# Designing a minibinder against a putative pre-16S rRNA nuclease

The binder covers a largely helical surface of a bacterial putative pre-16S rRNA nuclease, where leucines, a methionine and an alanine lie among charged side chains. It has 71 residues and touches this surface with three helices.

Target sequence: MAKHDPLAPRNHDTYLGFDFGNKKIGVAVGQTTTGTANALSTLRSVNQAPDWTAIGRLIQEWQPAGLVVGISRQSDGQDNPITPRMLKFCRQLEGRFQLPVFQQDETLTTFEAKQMLYDDLRVSAGKLWEVQDRLAAQLILQTWLNTQ

Starting binder: SFEFLKGLSMERLQKLLNTLQKLLVAFRAESERDRRAGGSAAEEAEDAAIEAAIQRNIRVVQREMERQRQQ

Structure prediction before any mutation:
Amino acid sequence: MAKHDPLAPRNHDTYLGFDFGNKKIGVAVGQTTTGTANALSTLRSVNQAPDWTAIGRLIQEWQPAGLVVGISRQSDGQDNPITPRMLKFCRQLEGRFQLPVFQQDETLTTFEAKQMLYDDLRVSAGKLWEVQDRLAAQLILQTWLNTQ
Amino acid sequence: SFEFLKGLSMERLQKLLNTLQKLLVAFRAESERDRRAGGSAAEEAEDAAIEAAIQRNIRVVQREMERQRQQ
Repeated sequence: MAKHDPLAPRNHDTYLGFDFGNKKIGVAVGQTTTGTANALSTLRSVNQAPDWTAIGRLIQEWQPAGLVVGISRQSDGQDNPITPRMLKFCRQLEGRFQLPVFQQDETLTTFEAKQMLYDDLRVSAGKLWEVQDRLAAQLILQTWLNTQ
Repeated sequence: SFEFLKGLSMERLQKLLNTLQKLLVAFRAESERDRRAGGSAAEEAEDAAIEAAIQRNIRVVQREMERQRQQ
């Protein structure tokens, strides 16, 4: 940011991680100093639109130095159908919050693991349906932290 | 859907298995923290069901890996 507000503190070691989906967005928080990520929450999207108010509140609360978004690609680098929406989410985060946004290549296997759990429990396990998103965000952020 | 597993290489199936195992470990840690914070029997029952679902999916991937080894 070109204009720096000296009364707006930032946690220079804190990052938020995101597992983007059309219906829900998993969120995790992590610290470069500890090298650990922890699942934080799952945000519901309305009409496939992210809950920007809730995201903004989390950013205000945690004051992160940057944001990490998982990007699902095939193993040969080809985009899958959700990838354009994930990239749009990255641009929206950057534009709305003026924070660095890092893309963490999420292996196809993370996306597939969620799909298996989804298909297994789509009828009955509301908690798993939400928990898997925030745990996926934890794994995304943990992977990114491990390479910093 | 489990049909997509038949299209995955053994390397990709192994990575998927590793991912599911990491999810299981992460879920168990969250569940244990919740239990220490005063979990109820109903919450413990729900957590057990979720753990079983993750374990079930691990077994599905393992069976496909075994099927591919026999080809």

The structures and all effects on binding described here are computed predictions, not measurements. Each variant is compared with the baseline, the best design up to that point, and every swap is in the binder.

## 1. What does Lys15Glu/Leu23Ile do in helix 2?

The pair is predicted to improve binding and becomes the baseline. Glu15 rests against target Thr109, which the lysine only grazes. Ile23 keeps target Leu135 and trades Leu139 for Leu117 and Gln132. Nearby, binder Phe27 shifts onto target Lys127 and Leu128, and binder Thr19 leaves target Thr109 and Thr110 for Ala113. The helix may sit better overall, but neither swap can be credited alone.

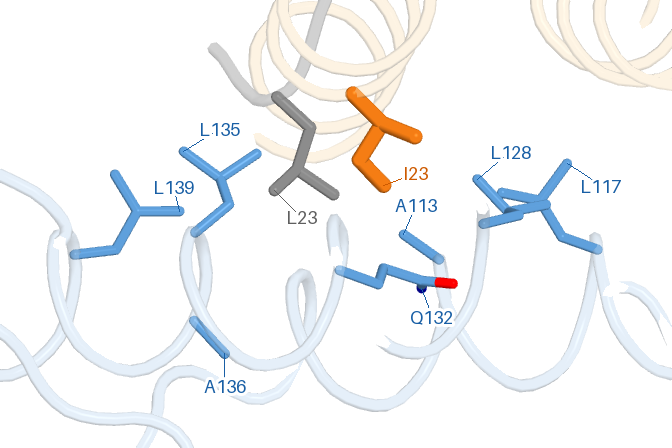
Leu23Ile near target Leu117, Gln132, Leu135 and Leu139, with the old side chain gray, the new one orange and target residues blue. Dashes in these pictures mark polar contacts in a single prediction; some don't hold up in repeat predictions, and the text doesn't count them.

## 2. How does Phe4Asp/Ala53Leu, in helices 1 and 3, fare?

The calculation strongly disfavors it. In the baseline, Phe4 covers target Glu112 and Met116, while Ala53 meets target Leu121. The variant cannot be placed reliably, so its contacts are unknown. Aspartate might repel Glu112, or leucine might crowd Leu121.

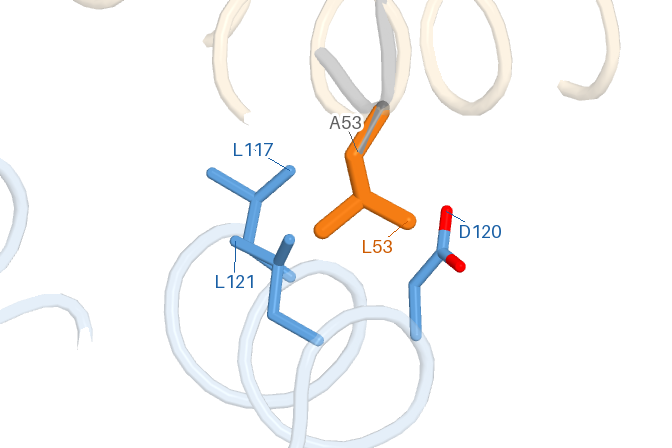
Ala53Leu, overlaid on the baseline pose, near target Leu117, Asp120 and Leu121.

## 3. What follows from Glu46Ile in helix 3?

The result is a large predicted loss, with no dependable binding arrangement. Glu46 only brushes target Ser124, so its contacts do not explain this. One possibility is that isoleucine, which branches close to the backbone, suits this stretch of helix poorly.

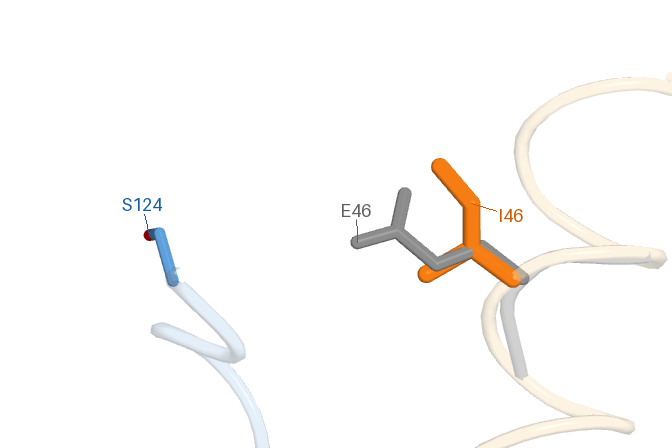
Glu46Ile, overlaid on the baseline pose, beside target Ser124.

## 4. What happens with Ser1Lys/Glu15Asn, at the N-terminus and in helix 2?

Predicted binding is greatly reduced, and the binder's position becomes uncertain. In the baseline, Ser1 skims target Asp119 and Glu15 lies against target Thr109. The shorter asparagine may miss that contact or weaken the helix, though the lysine could also contribute.

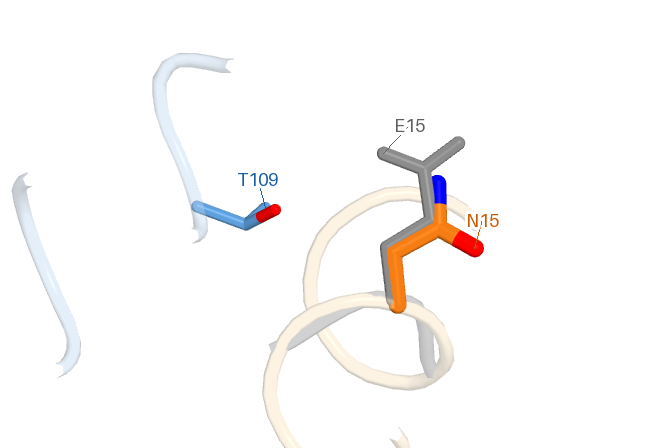
Glu15Asn, superposed on the baseline pose, beside target Thr109.

## 5. How does the design respond to Phe27Leu in helix 2?

This swap is predicted to be very damaging. The Phe27 ring lies against target Lys127 and Leu128, and with leucine no convincing placement emerges. Being hydrophobic is apparently not enough here, and the ring's reach or flat shape probably matters.

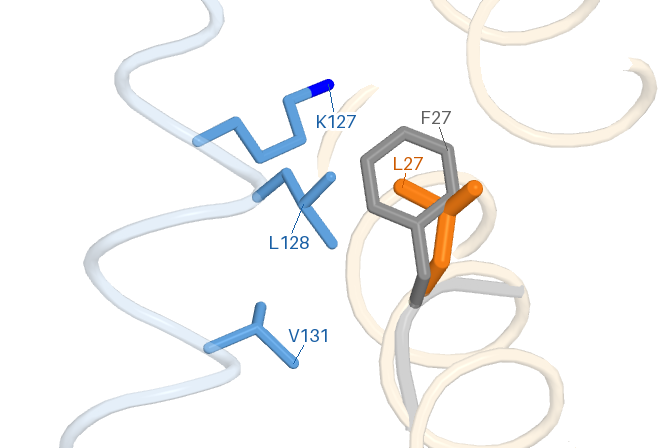
Phe27Leu, overlaid on the baseline pose, near target Lys127, Leu128 and Val131.

## 6. What is the effect of Glu30Gln in helix 2?

It is predicted to impair binding. Glu30 touches target Lys127 and Val131 and forms a salt bridge with Arg134. Glutamine is similar in size but neutral, which points to the lost charge, although the variant's own contacts are uncertain.

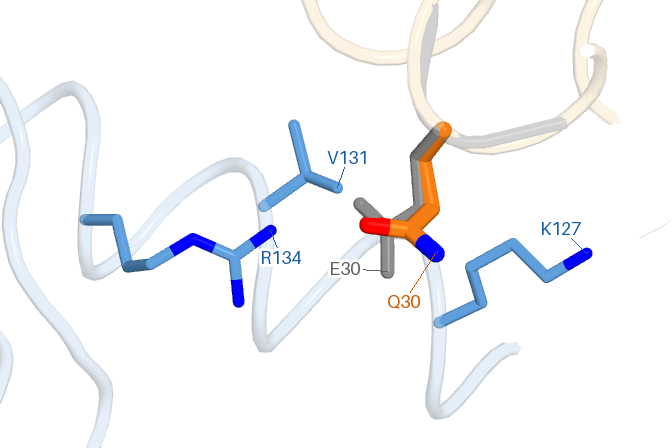
Glu30Gln, superposed on the baseline pose, near target Lys127, Val131 and Arg134.

## 7. Where does Leu20Val, in helix 2, leave the design?

Predicted binding is reduced. Leu20 reaches target Ala113 and Leu117, whereas valine makes only glancing contact with Ala113. The shorter side chain probably leaves a gap in the hydrophobic center of the interface.

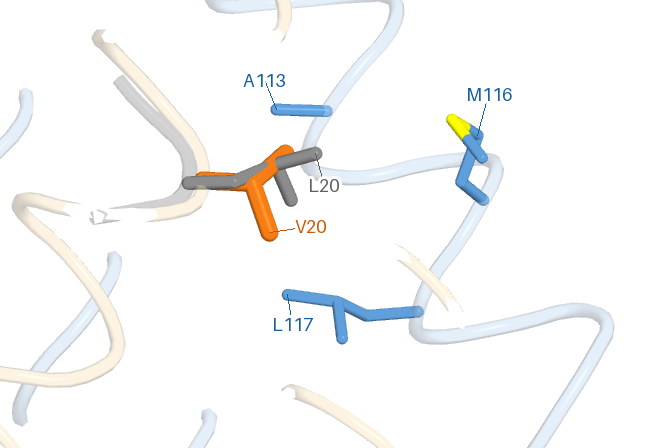
Leu20Val facing target Ala113, Met116 and Leu117.

## 8. What comes of Arg12Met/Phe27Trp in helix 2?

The pair brings a large predicted loss and no trustworthy pose. In the baseline, Arg12 contacts target Leu108, and Phe27 meets target Lys127 and Leu128. Tryptophan may be too bulky for that space, but its effect cannot be separated from the removal of the arginine.

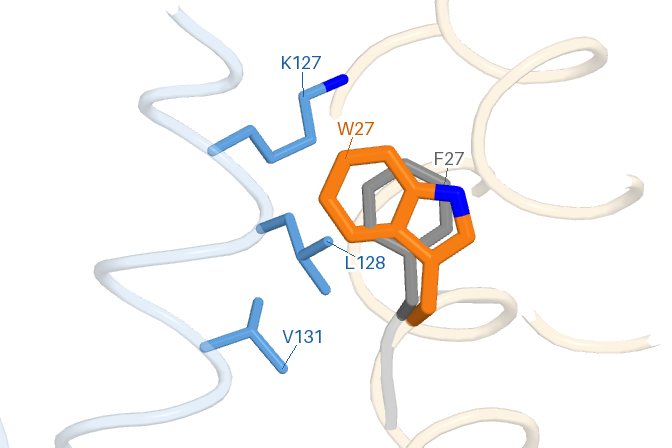
Phe27Trp, overlaid on the baseline pose, near target Lys127, Leu128 and Val131.

## 9. How does Ala53Lys in helix 3 compare with the baseline?

It is disfavored by the calculation. Lysine keeps alanine's contact with target Leu121, and binder Lys22 gains one with target Leu135. However, binder Asn57 loses its contact with target Leu117 and its hydrogen bond to Asp120. A long side chain at position 53 may disturb this neighbor one helical turn away.

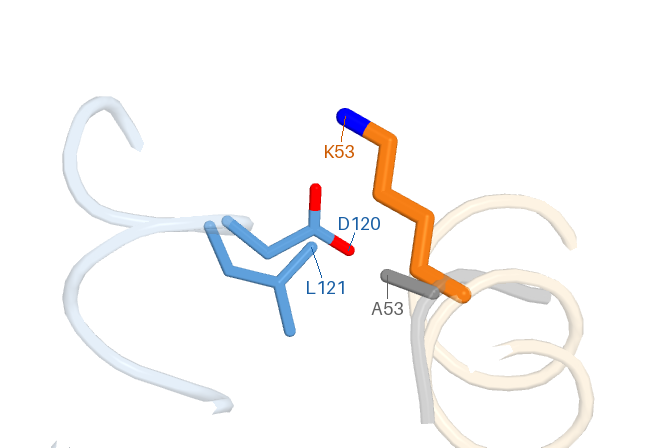
Ala53Lys beside target Asp120 and Leu121.

## 10. What does Glu15Lys/Asn57Gln do across helices 2 and 3?

It is predicted to impair binding severely. In the baseline, Glu15 meets target Thr109, while Asn57 lies against target Met116 and Leu117 and hydrogen-bonds to Asp120. The variant reverses a charge and lengthens an amide side chain, but its placement is too uncertain to show which change matters.

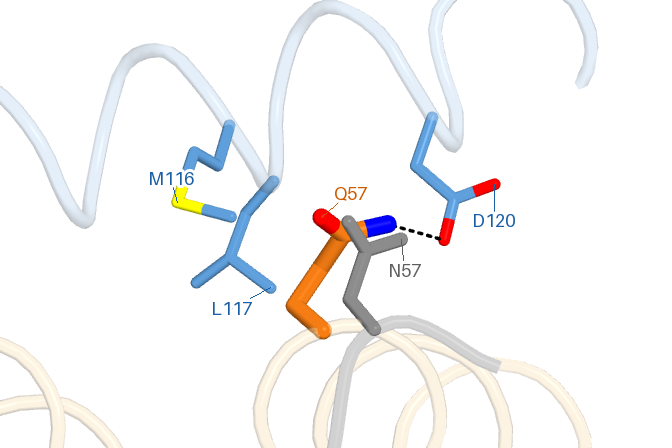
Asn57Gln near target Met116, Leu117 and Asp120.

## 11. How does Arg56Trp in helix 3 turn out?

The swap is predicted to be damaging. Arg56 forms a salt bridge with target Asp120, which the neutral tryptophan merely grazes. Contacts along binder helix 2 also rearrange, but the missing charge pair is the simplest explanation.

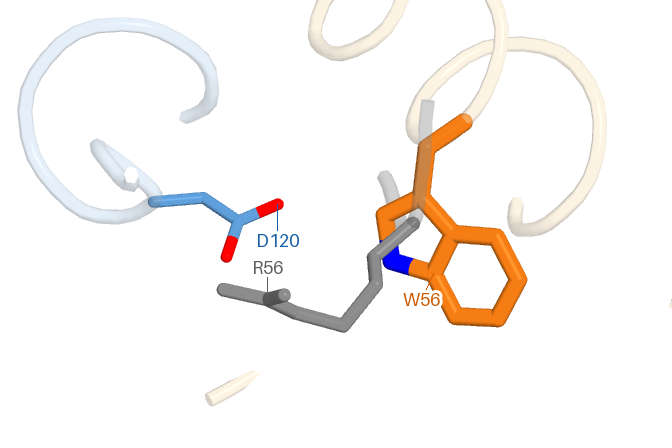
Arg56Trp beside target Asp120.

## 12. What happens with Asp47Gln in helix 3?

Predicted binding is about unchanged, and the baseline keeps Asp47. The aspartate forms a salt bridge with target Lys127, while glutamine finds no lasting partner. That bridge may contribute little, or other shifts may compensate, such as binder Phe27 moving onto target Val131 and Leu135.

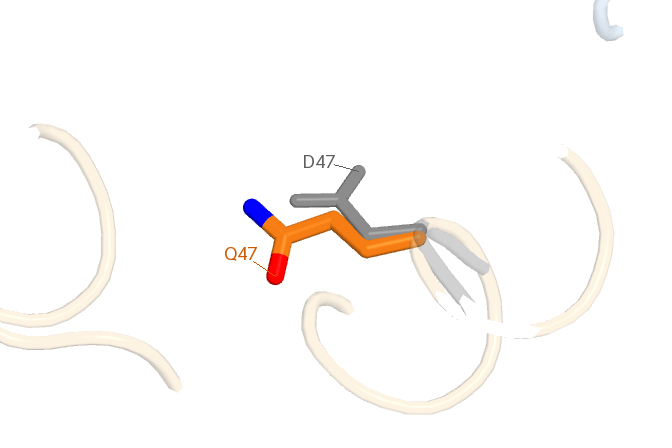
Asp47Gln, with the old binder overlaid on the new pose and no target residue near enough to draw.

## 13. What is the effect of Thr19Phe in helix 2?

It is predicted to be advantageous and is carried forward. Thr19 contacts only target Ala113, whereas phenylalanine also reaches Thr110, Leu135, Ala136 and Leu139. Binder Glu15 gains a hydrogen bond to target Thr109 as well. The ring appears to fill a mostly hydrophobic space between target helices that threonine leaves open.

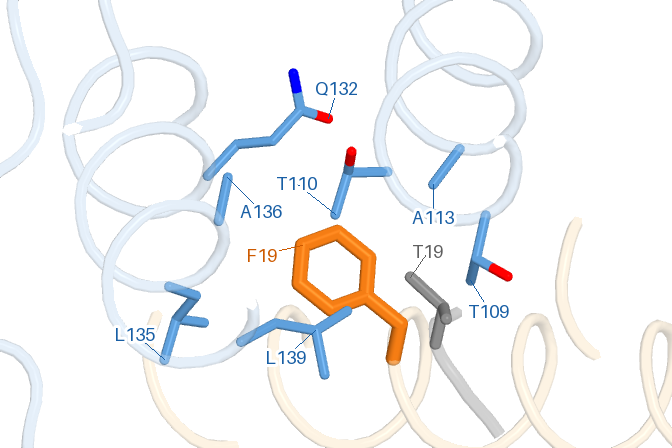
Thr19Phe among target Thr110, Ala113, Leu135, Ala136 and Leu139.

## 14. How does Lys22Tyr in helix 2 fare?

The calculation disfavors it. Lys22 lightly touches target Leu135 and Gln138, while tyrosine presses against both and hydrogen-bonds to Gln138. These contacts do not explain the loss, a reminder that added contact need not improve a prediction.

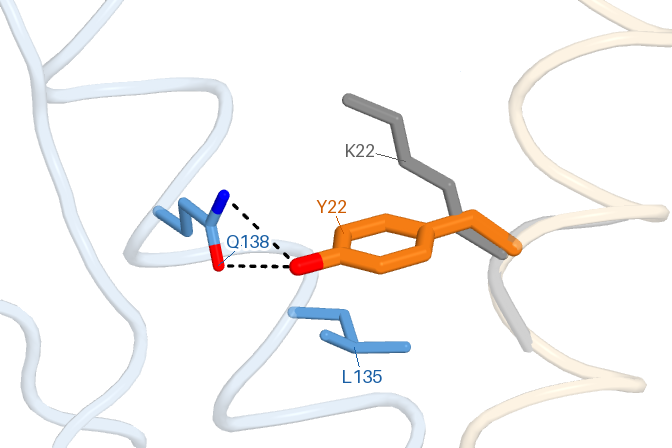
Lys22Tyr beside target Leu135 and Gln138.

## 15. What follows from Phe4Gln/Leu5Val in helix 1?

The pair is predicted to be tolerated, with little change, and is not adopted. Both positions still touch target Met116. Gln4 gives up the ring's contact with target Glu112 but hydrogen-bonds to Asp119, suggesting that this edge of the interface accepts more than one kind of contact.

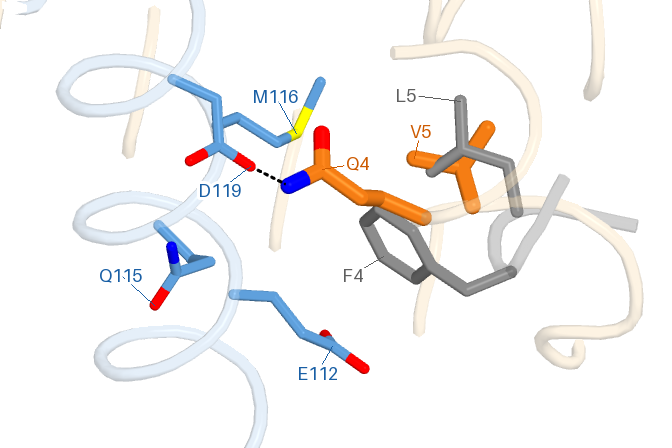
Phe4Gln/Leu5Val near target Glu112, Gln115, Met116 and Asp119.

## 16. What comes of Lys22Gln/Asn57Gln, in helices 2 and 3?

Predicted binding is improved, and both swaps join the baseline. Gln22 replaces lysine's faint contacts with a hydrogen bond to target Gln138. Like asparagine, Gln57 contacts target Met116 and Leu117 and hydrogen-bonds to Asp120. The new bond may help, but neither swap is tested alone. Asn57Gln also appears in variant 10, so that loss probably reflects its partner swap or the different baseline.

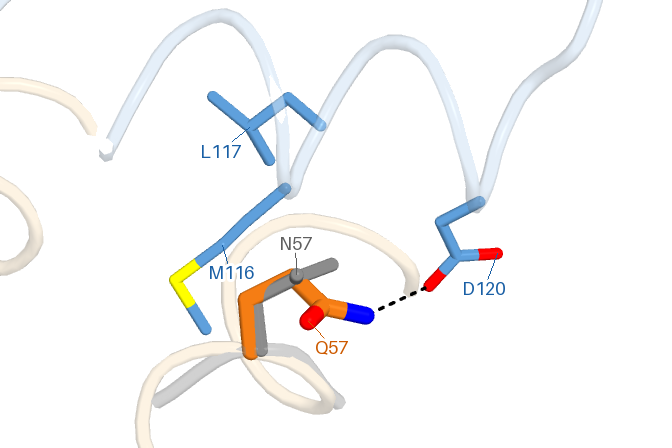
Asn57Gln facing target Met116, Leu117 and Asp120.

## 17. How does the design respond to Glu46Arg in helix 3?

The swap gives a predicted gain and is kept. Glu46 has no consistent partner in this baseline, whereas arginine lies against target Val123. Binder Glu43 also gains a salt bridge with target Lys127. Unlike the isoleucine tried earlier, arginine is long, flexible and well suited to helices, which may let it reach the target loop without strain.

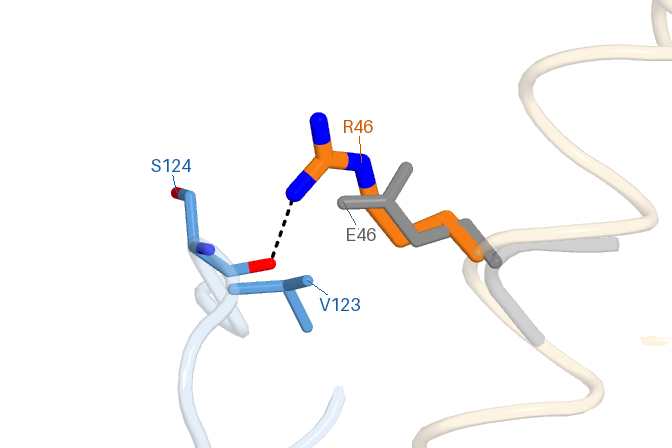
Glu46Arg beside target Val123 and Ser124.

## The resulting design

Variant 17 is the best overall. It carries Lys15Glu/Thr19Phe/Lys22Gln/Leu23Ile/Glu46Arg/Asn57Gln, has a confidently modelled interface and is predicted to bind far better than the starting binder.

Final binder: SFEFLKGLSMERLQELLNFLQQILVAFRAESERDRRAGGSAAEEARDAAIEAAIQRQIRVVQREMERQRQQ

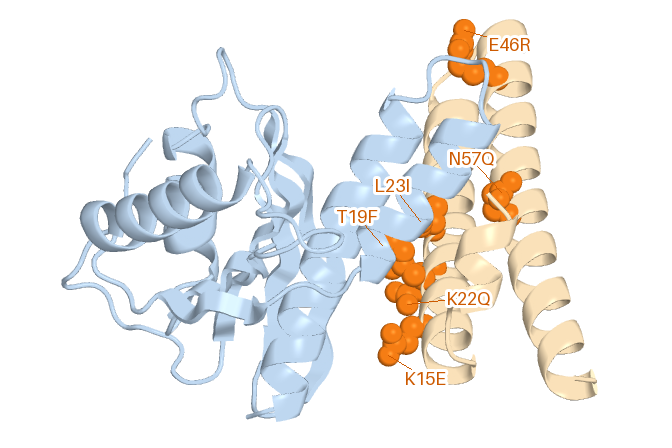
The whole final complex, with the target pale blue, the binder pale orange and side chains that differ from the start as orange spheres.

## What this target wants from a binder

The predictions favor well-fitted hydrophobic side chains along binder helix 2. Phe19 spans target Ala113, Leu135 and Leu139, Leu20 reaches target Leu117, and Phe27 lies on target Lys127 and Leu128. Ile23 adds to this face, though it is favored only as a pair with Glu15. Smaller side chains at positions 20 and 27 are disfavored, as are both variants that replace Glu15.

Around this center, the calculation favors complementary charges: binder Glu30 for target Arg134, and binder Arg56 for target Asp120. The salt bridge from binder Asp47 seems dispensable. Glutamines at positions 22 and 57, favored together, hydrogen-bond to target Gln138 and Asp120, and arginine suits position 46 beside target Val123. The predictions argue against isoleucine at 46, tyrosine at 22 and lysine at 53, where the small alanine remains the preferred partner for target Leu121.